The target is a DUF1876 domain-containing protein from Coralloluteibacterium.

Target sequence: MTERFTRHETYEDYAITIRAHRAEADAAWELRVDIANPEGVRCMPAQRIANVEGASREDVAEVGLEQARILVYEFQKYGLEHQSRPPAED

Starting minibinder: RRIEPISSAELRNKNGNIRVRLYLYKIRSGGRTYYVIIFIYRNAGADDDDVDVRVYVYTRGRVRARIYARLKKRRLRAFILLVLLLLQ

Folding the sequences together gives this model.
């Protein structure tokens, strides 16, 4: 039976959503990490983290949340926010 | 076996003049699990041979190390391998 959970965090006004699932109780988790800017627009395609292990759902979610916090920091620093498609250059 | 690539992505800044490639790795070392995010920044221009590399090493809820480097493109692969090897 597939197990799933979701966690939400607001970080620097960005909305972070972690969706986790695993196929069975002894399996490692797969996470999907979604980041939206303060206007609700997705900053990048959802990121996937495979084979996440943890003693609790909270520990598992923190892997994705920490990734997202690092991404938000870099997005702000380099103006990467709101990257919905590559620039038209060909 | 101890270094497992997890994901990668490519991003650009608003103007499109900076391209970013990111890699996520899972590393098992000394009974502990670390995650590594590597950001590789480069200009879109063909003449620029330099890249900026930023490496974050983290565990659940905590960044353990930040490494910053500016490299020539030809040294990039060796640098990444060295960083990943040192974390083993």
């Amino acid at each position: 039976m597939t197990e799933r959970f979701t966690r939400h965090e607001t970080y620097e006004d960005y909305a972070i959503t972690i969706r986790a699932h695993r196929a069975e109780a002894d399996a490692a988790w797969e996470l999907r990490v979604d980041i939206a800017n303060p206007e609700g627009v997705r900053c990048m395609p959802a990121q996937r983290i495979a084979n996440v292990e943890g003693a609790s759902r909270e520990d598992v979610a923190e892997v994705g949340l920490e990734q997202a916090r690092i991404l938000v920091y870099e997005f702000q620093k380099y103006g990467l926010e709101h990257q919905s498609r590559p620039p038209a250059e060909d | 076996r101890r270094i497992e690539p997890i994901s990668s992505a490519e991003l650009r800044n608003k103007n499109g003049n900076i391209r970013v490639r990111l890699y996520l790795y899972k590393i098992r070392s000394g009974g502990r699990t670390y995650y590594v995010i590597i950001f590789i920044y480069r200009n879109a221009g063909a003449d620029d041979d330099d890249v900026d590399v930023r490496v974050y090493v983290y565990t659940r809820g905590r960044v353990r190390a930040r490494i910053y480097a500016r490299l020539k493109k030809r040294r990039l692969r060796a640098f990444i391998l060295l960083v990943l090897l040192l974390l083993q």

All structures and mutation effects here come from computer prediction, not measurement.

## Variant 1: Tyr41 and Arg60

The predicted consequence of p.Tyr41Phe + p.Arg60Lys is preserved binding. On the binder's third strand, Phe41 still leans on target Tyr78 but lacks the hydroxyl that bonded to target Glu74. In a loop, Lys60 inherits arginine's salt bridge to target Asp59. The hydroxyl looks dispensable, and the starting design remains the template.

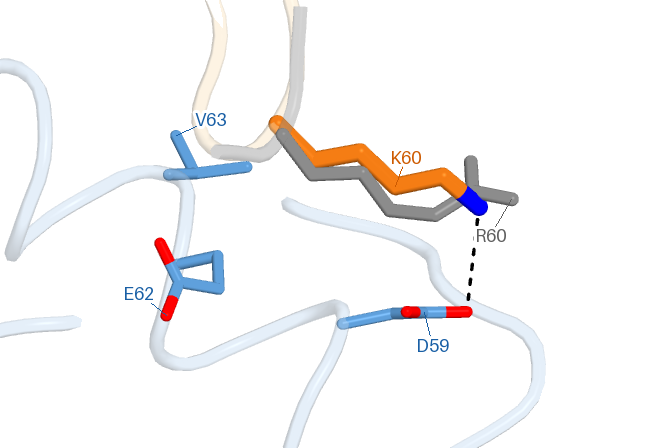
The p.Arg60Lys site beside target Asp59, Glu62 and Val63, with the old side chain gray, the new one orange and target residues blue. Dashes in these pictures mark polar contacts in a single prediction; the text follows the consensus of the predictions, so the two can differ.

## Variant 2: Tyr41

Under p.Tyr41Leu, predicted affinity holds steady. Leucine also reaches target Tyr78 and gives up the Glu74 hydrogen bond, while binder Tyr58 loses its bond to the backbone of target Val63. A hydrophobic side chain apparently suffices at 41, aromatic or not. The template is unchanged.

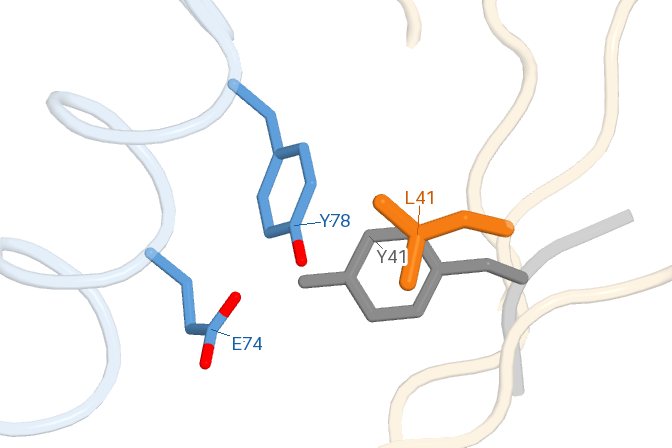
The p.Tyr41Leu site with target Glu74 and Tyr78.

## Variant 3: Leu11 and Gly16

The p.Leu11Ser + p.Gly16Trp variant is a worse predicted binder than the template. On the first strand, small, polar serine gives up leucine's contacts with target Met44 and Phe75. Trp16, in a loop, newly reaches target Tyr78 and Gly79, but binder Lys14 loses its backbone bond to Gly79. Either lost hydrophobic contact or a disturbed loop could be responsible, and both mutations are dropped.

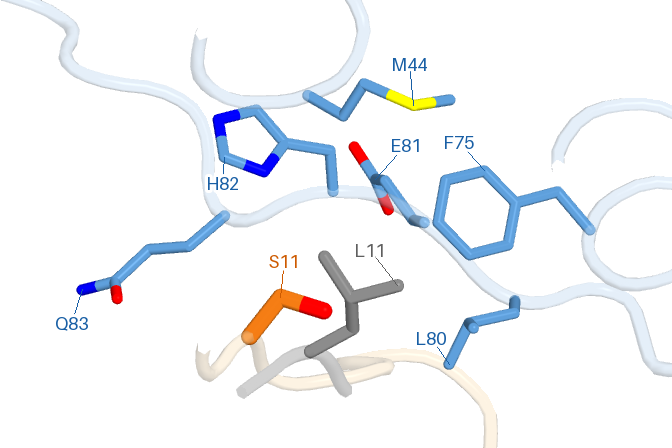
The p.Leu11Ser site with target Met44, Phe75 and Leu80 through Gln83.

## Variant 4: Ala9

With p.Ala9Phe, the template is expected to be outperformed. Alanine on the first strand only grazes target Met44 and Gln47, whereas the phenyl ring settles against both and Pro45, probably covering an underused patch. Binder Ser7 gains a hydrogen bond to Gln47, binder Leu24 shifts from target Ile49 to Gln67, and binder Tyr58 loses its hydrogen bond. This variant becomes the template.

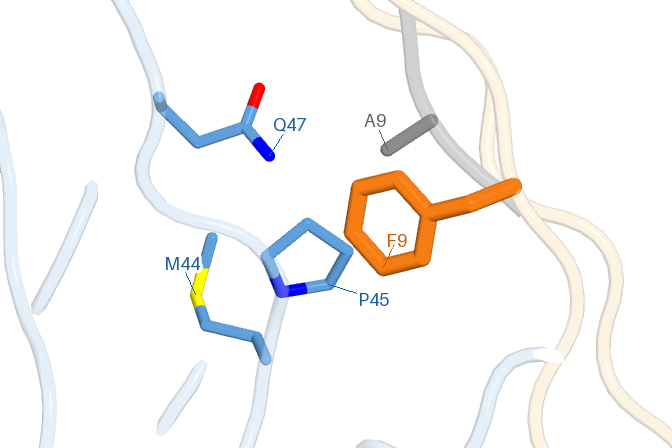
The p.Ala9Phe site with target Met44, Pro45 and Gln47.

## Variant 5: Val20

For p.Val20Tyr, the prediction is a much worse binder. Valine on the second strand sits against target Leu80, while tyrosine meets target Tyr78 instead. Binder Tyr58 regains its hydrogen bond, but the ring may be too bulky for a spot that suits a compact hydrophobic group. Val20 stays.

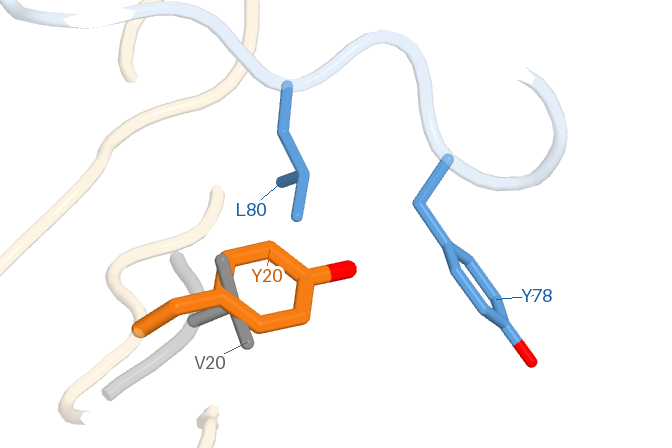
The p.Val20Tyr site with target Tyr78 and Leu80.

## Variant 6: Ile37 and Arg62

The predicted consequence of p.Ile37Lys + p.Arg62His is greatly weakened binding. In the template, Ile37 on the third strand rests against Gln67 and Ile70 of a target helix, while Arg62 on the fifth only brushes target Glu66. The variant cannot be placed reliably, so its contacts are unknown. Burying a charge at 37 is a plausible cause, though not isolated. Neither mutation is kept.

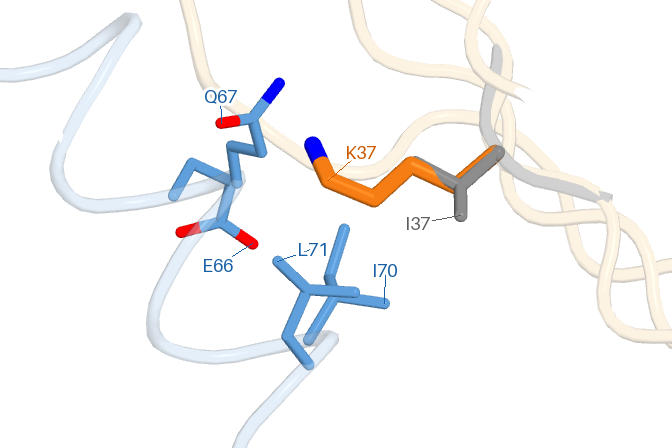
The p.Ile37Lys site, with the variant overlaid on the earlier design's pose, near target Glu66, Gln67, Ile70 and Leu71.

## Variant 7: Tyr58

Under p.Tyr58Leu, modelled affinity stays level. Leucine on the fourth strand covers the same target residues as tyrosine: Glu66, Gln67 and Ile70. Other contacts shuffle, including loss of binder Arg60's salt bridge. Covering this stretch of helix seems to need no ring. The template keeps Tyr58.

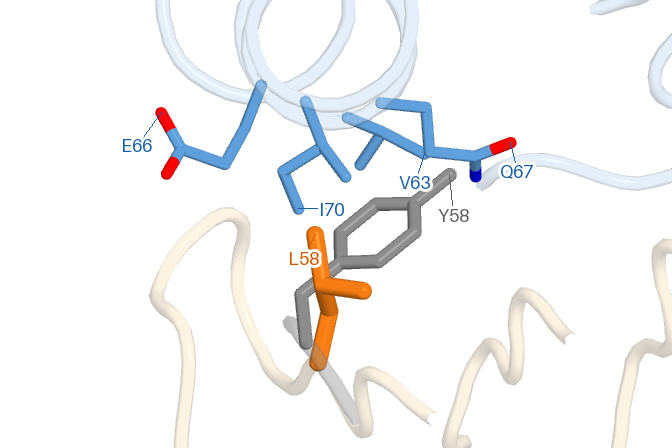
The p.Tyr58Leu site with target Val63, Glu66, Gln67 and Ile70.

## Variant 8: Arg12 and Ile18

The p.Arg12Leu + p.Ile18Val variant is predicted to bind as well as the template. Position 12 on the first strand bonds to target Glu81 backbone to backbone, which leucine manages just as arginine does. On the second strand, valine loses only isoleucine's faint touch on target Tyr78. Neither mutation is adopted.

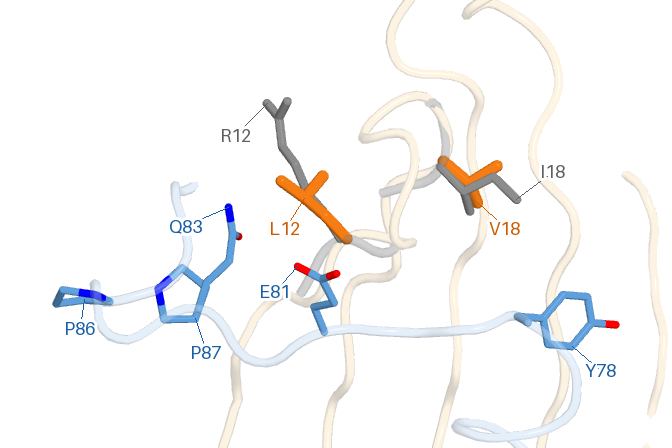
The p.Arg12Leu + p.Ile18Val sites with target Tyr78, Glu81, Gln83, Pro86 and Pro87.

## Variant 9: Leu22 and Arg60

With p.Leu22Met + p.Arg60His, the template is expected to remain the better binder. On the second strand, Met22 swaps a glancing contact with target Leu71 for equally light ones with target Gln47 and Gln67. Histidine, mostly uncharged, touches target Asp59 without a salt bridge. That bridge also vanished in variant 7 at no apparent cost, so it may not be the whole explanation. Both mutations are discarded.

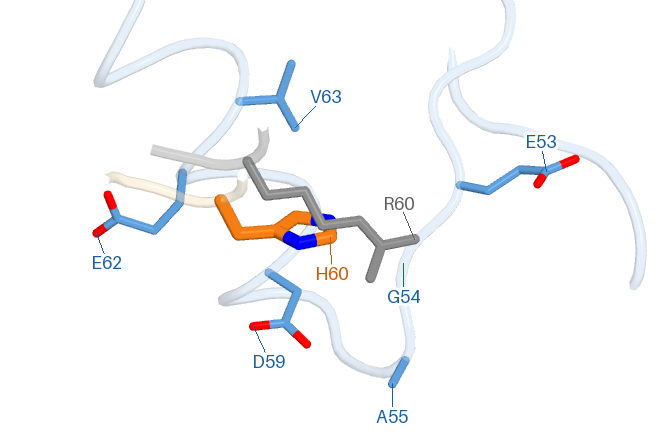
The p.Arg60His site with target Glu53, Asp59, Glu62 and Val63.

## Variant 10: Ile37 and Tyr41

For p.Ile37Thr + p.Tyr41Phe, the prediction is a far weaker binder. Threonine trades isoleucine's snug fit against target Gln67 and Ile70 for a hydrogen bond to Gln67. Phe41 again loses the bond to target Glu74, and binder Arg60 loses its salt bridge. Since Phe41 was tolerated in variant 1, suspicion falls on 37, where both polar replacements accompany large drops. The template stands.

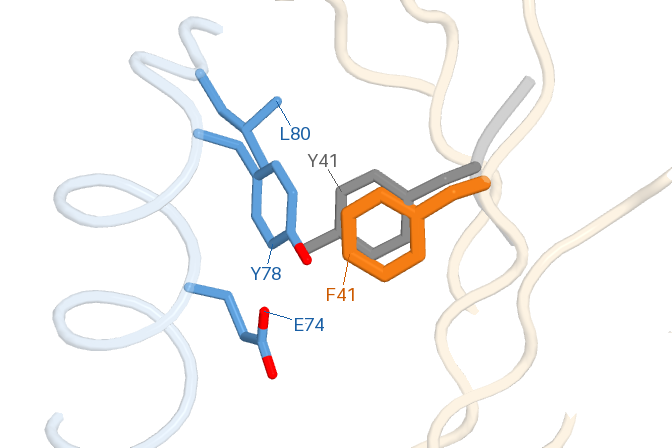
The p.Tyr41Phe site with target Glu74, Tyr78 and Leu80.

## Variant 11: Ile6 and Lys14

The predicted consequence of p.Ile6Leu + p.Lys14His is unchanged binding. Leu6 on the first strand lets go of target Ile49. In the loop, His14 exchanges lysine's contact with target Glu81 for a backbone hydrogen bond to target Gly79. These changes may be minor or may cancel, and the template is retained.

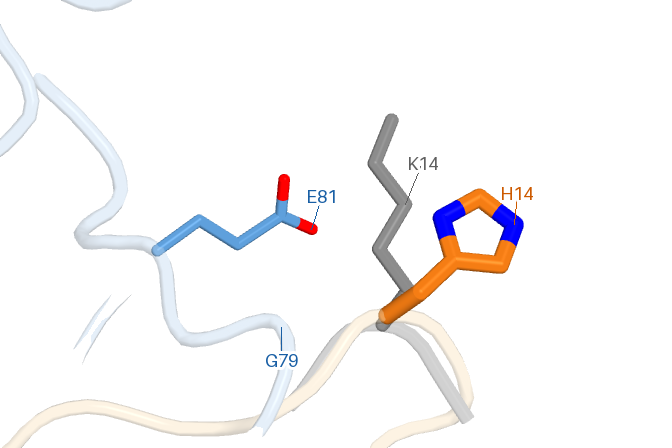
The p.Lys14His site with target Gly79 and Glu81.

## Variant 12: Ser7 and Leu11

Under p.Ser7Gln + p.Leu11Trp, predicted affinity goes down. Gln7 lies against target Gln47 instead of hydrogen-bonding to it, and bonds to the backbone of target Arg48. Trp11 keeps target Phe75 but moves from His82 to Gln83. Binder Phe9 loses target Met44, suggesting that the larger side chains unsettle the first strand. Neither is carried forward.

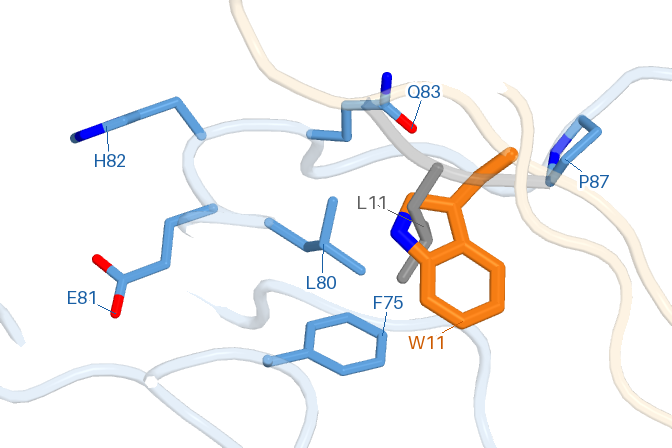
The p.Leu11Trp site with target Phe75, Leu80 through Gln83, and Pro87.

## Variant 13: Glu10 and Arg66

The p.Glu10Arg + p.Arg66Phe variant is a better predicted binder than the template. Position 10 on the first strand merely skims the target, at Gln83 before and His82 after, and position 66 on the fifth makes no lasting contact either way. Elsewhere, binder Leu22, Tyr41 and Arg54 gain contacts with target Leu71, Leu80 and Glu74, respectively. The benefit is presumably indirect and cannot be assigned to either mutation. Both enter the template.

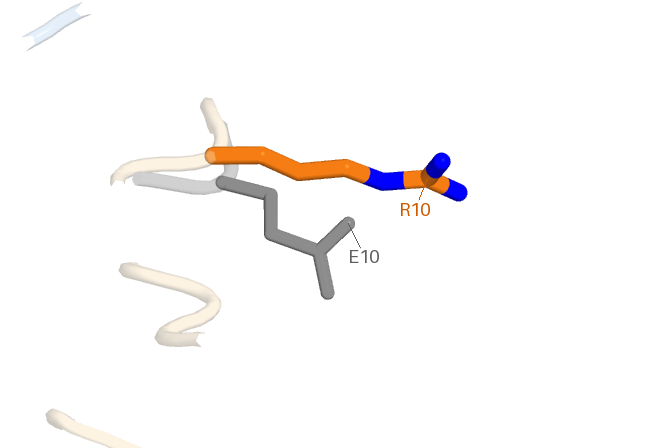
The p.Glu10Arg site, with no target residue close enough to draw.

## Variant 14: Glu4 and Ile6

With p.Glu4Arg + p.Ile6Leu, the template is expected to keep its lead. These first-strand positions lose their light contacts, Glu4's with target Ala50 and Ile6's with target Arg48 and Ile49, while binder Leu24 loses target Gln67. Leu6 was tolerated in variant 11, which points tentatively to the charge reversal at 4. The pair is dropped.

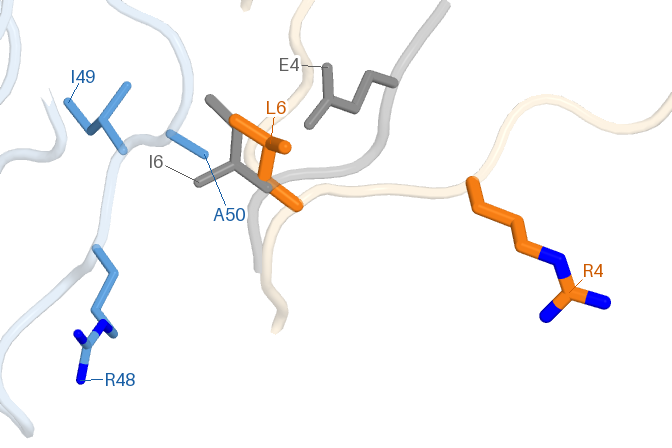
The p.Glu4Arg + p.Ile6Leu sites with target Arg48, Ile49 and Ala50.

## Variant 15: Leu71

For p.Leu71Ile, the prediction is no change in binding. This binder position on the fifth strand engages the target with neither side chain, so a conservative swap understandably does little. The template keeps leucine.

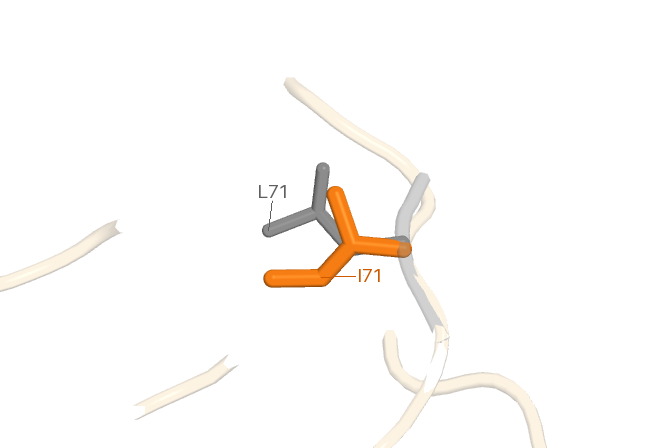
The binder's p.Leu71Ile site, with no target residue close enough to draw.

## Variant 16: Leu11 and Phe39

The predicted consequence of p.Leu11Ile + p.Phe39Tyr is sharply weakened binding. In the template, Leu11 nestles among target Phe75, Leu80, Glu81 and His82, and Phe39 on the third strand covers target Ile70, Leu71 and Glu74. No dependable placement emerges for the variant. Altered branching at 11 or a buried hydroxyl at 39 could each spoil a close fit. Neither mutation is kept.

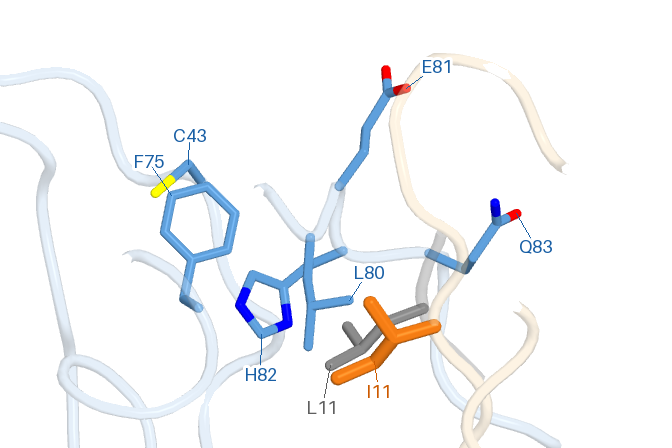
The p.Leu11Ile site with target Cys43, Phe75 and Leu80 through Gln83.

## Variant 17: Ile6 and Leu22

Under p.Ile6Leu + p.Leu22Ile, predicted affinity goes up. Leu6 just grazes target Ile49, Ile22 preserves the contact with target Leu71, and binder Leu24 moves from target Gln67 to Gln47. Isoleucine's preference for strands may help at 22, especially as Leu6 brought no gain in earlier pairings, but the contacts do not settle the cause. Both mutations join the template.

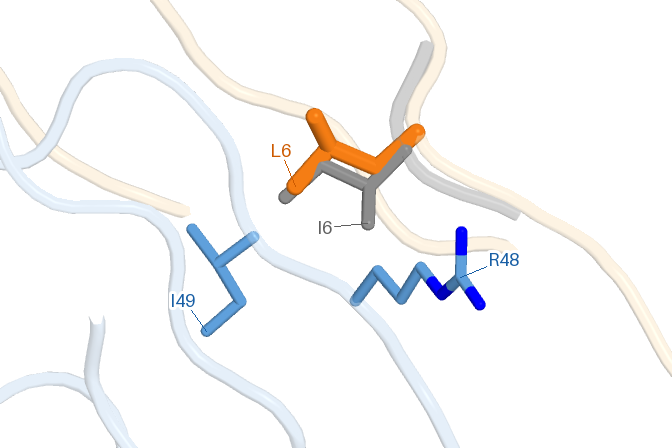
The p.Ile6Leu site with target Arg48 and Ile49.

## What this target wants

The best design is variant 17, carrying p.Ile6Leu + p.Ala9Phe + p.Glu10Arg + p.Leu22Ile + p.Arg66Phe. It is predicted to bind far better than the starting design, with a confidently modelled interface.

Final sequence: RRIEPLSSFRLRNKNGNIRVRIYLYKIRSGGRTYYVIIFIYRNAGADDDDVDVRVYVYTRGRVRAFIYARLKKRRLRAFILLVLLLLQ

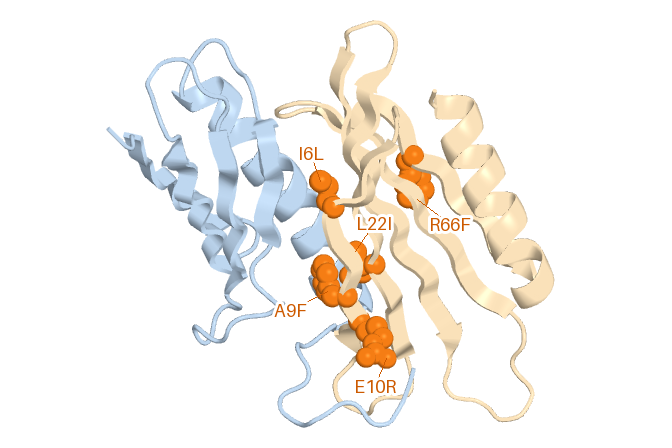
The final complex, with the target pale blue, the binder pale orange and side chains that differ from the start as orange spheres.

The predictions favor a hydrophobic binder sheet laid along the target's helix. Binder Ile37 and Phe39 cover target Gln67, Ile70, Leu71 and Glu74, with Ile22 also against Leu71. Beside the helix, they favor an aromatic ring at binder position 9 against target Met44, Pro45 and Gln47, leucine at 11 against target Phe75, and compact valine at 20 against target Leu80.

Binder Tyr41 and Tyr58 each tolerate leucine, suggesting that coverage there matters more than hydrogen bonding. Binder Arg54 and Tyr56 make polar contacts with target Glu74 but are untested, and either arginine or lysine at 60 can pair with target Asp59.

The predictions argue against tyrosine at binder position 20 and, more tentatively because those mutations came in pairs, against polar or charged residues at 37, replacing Leu11, and adding a hydroxyl to Phe39.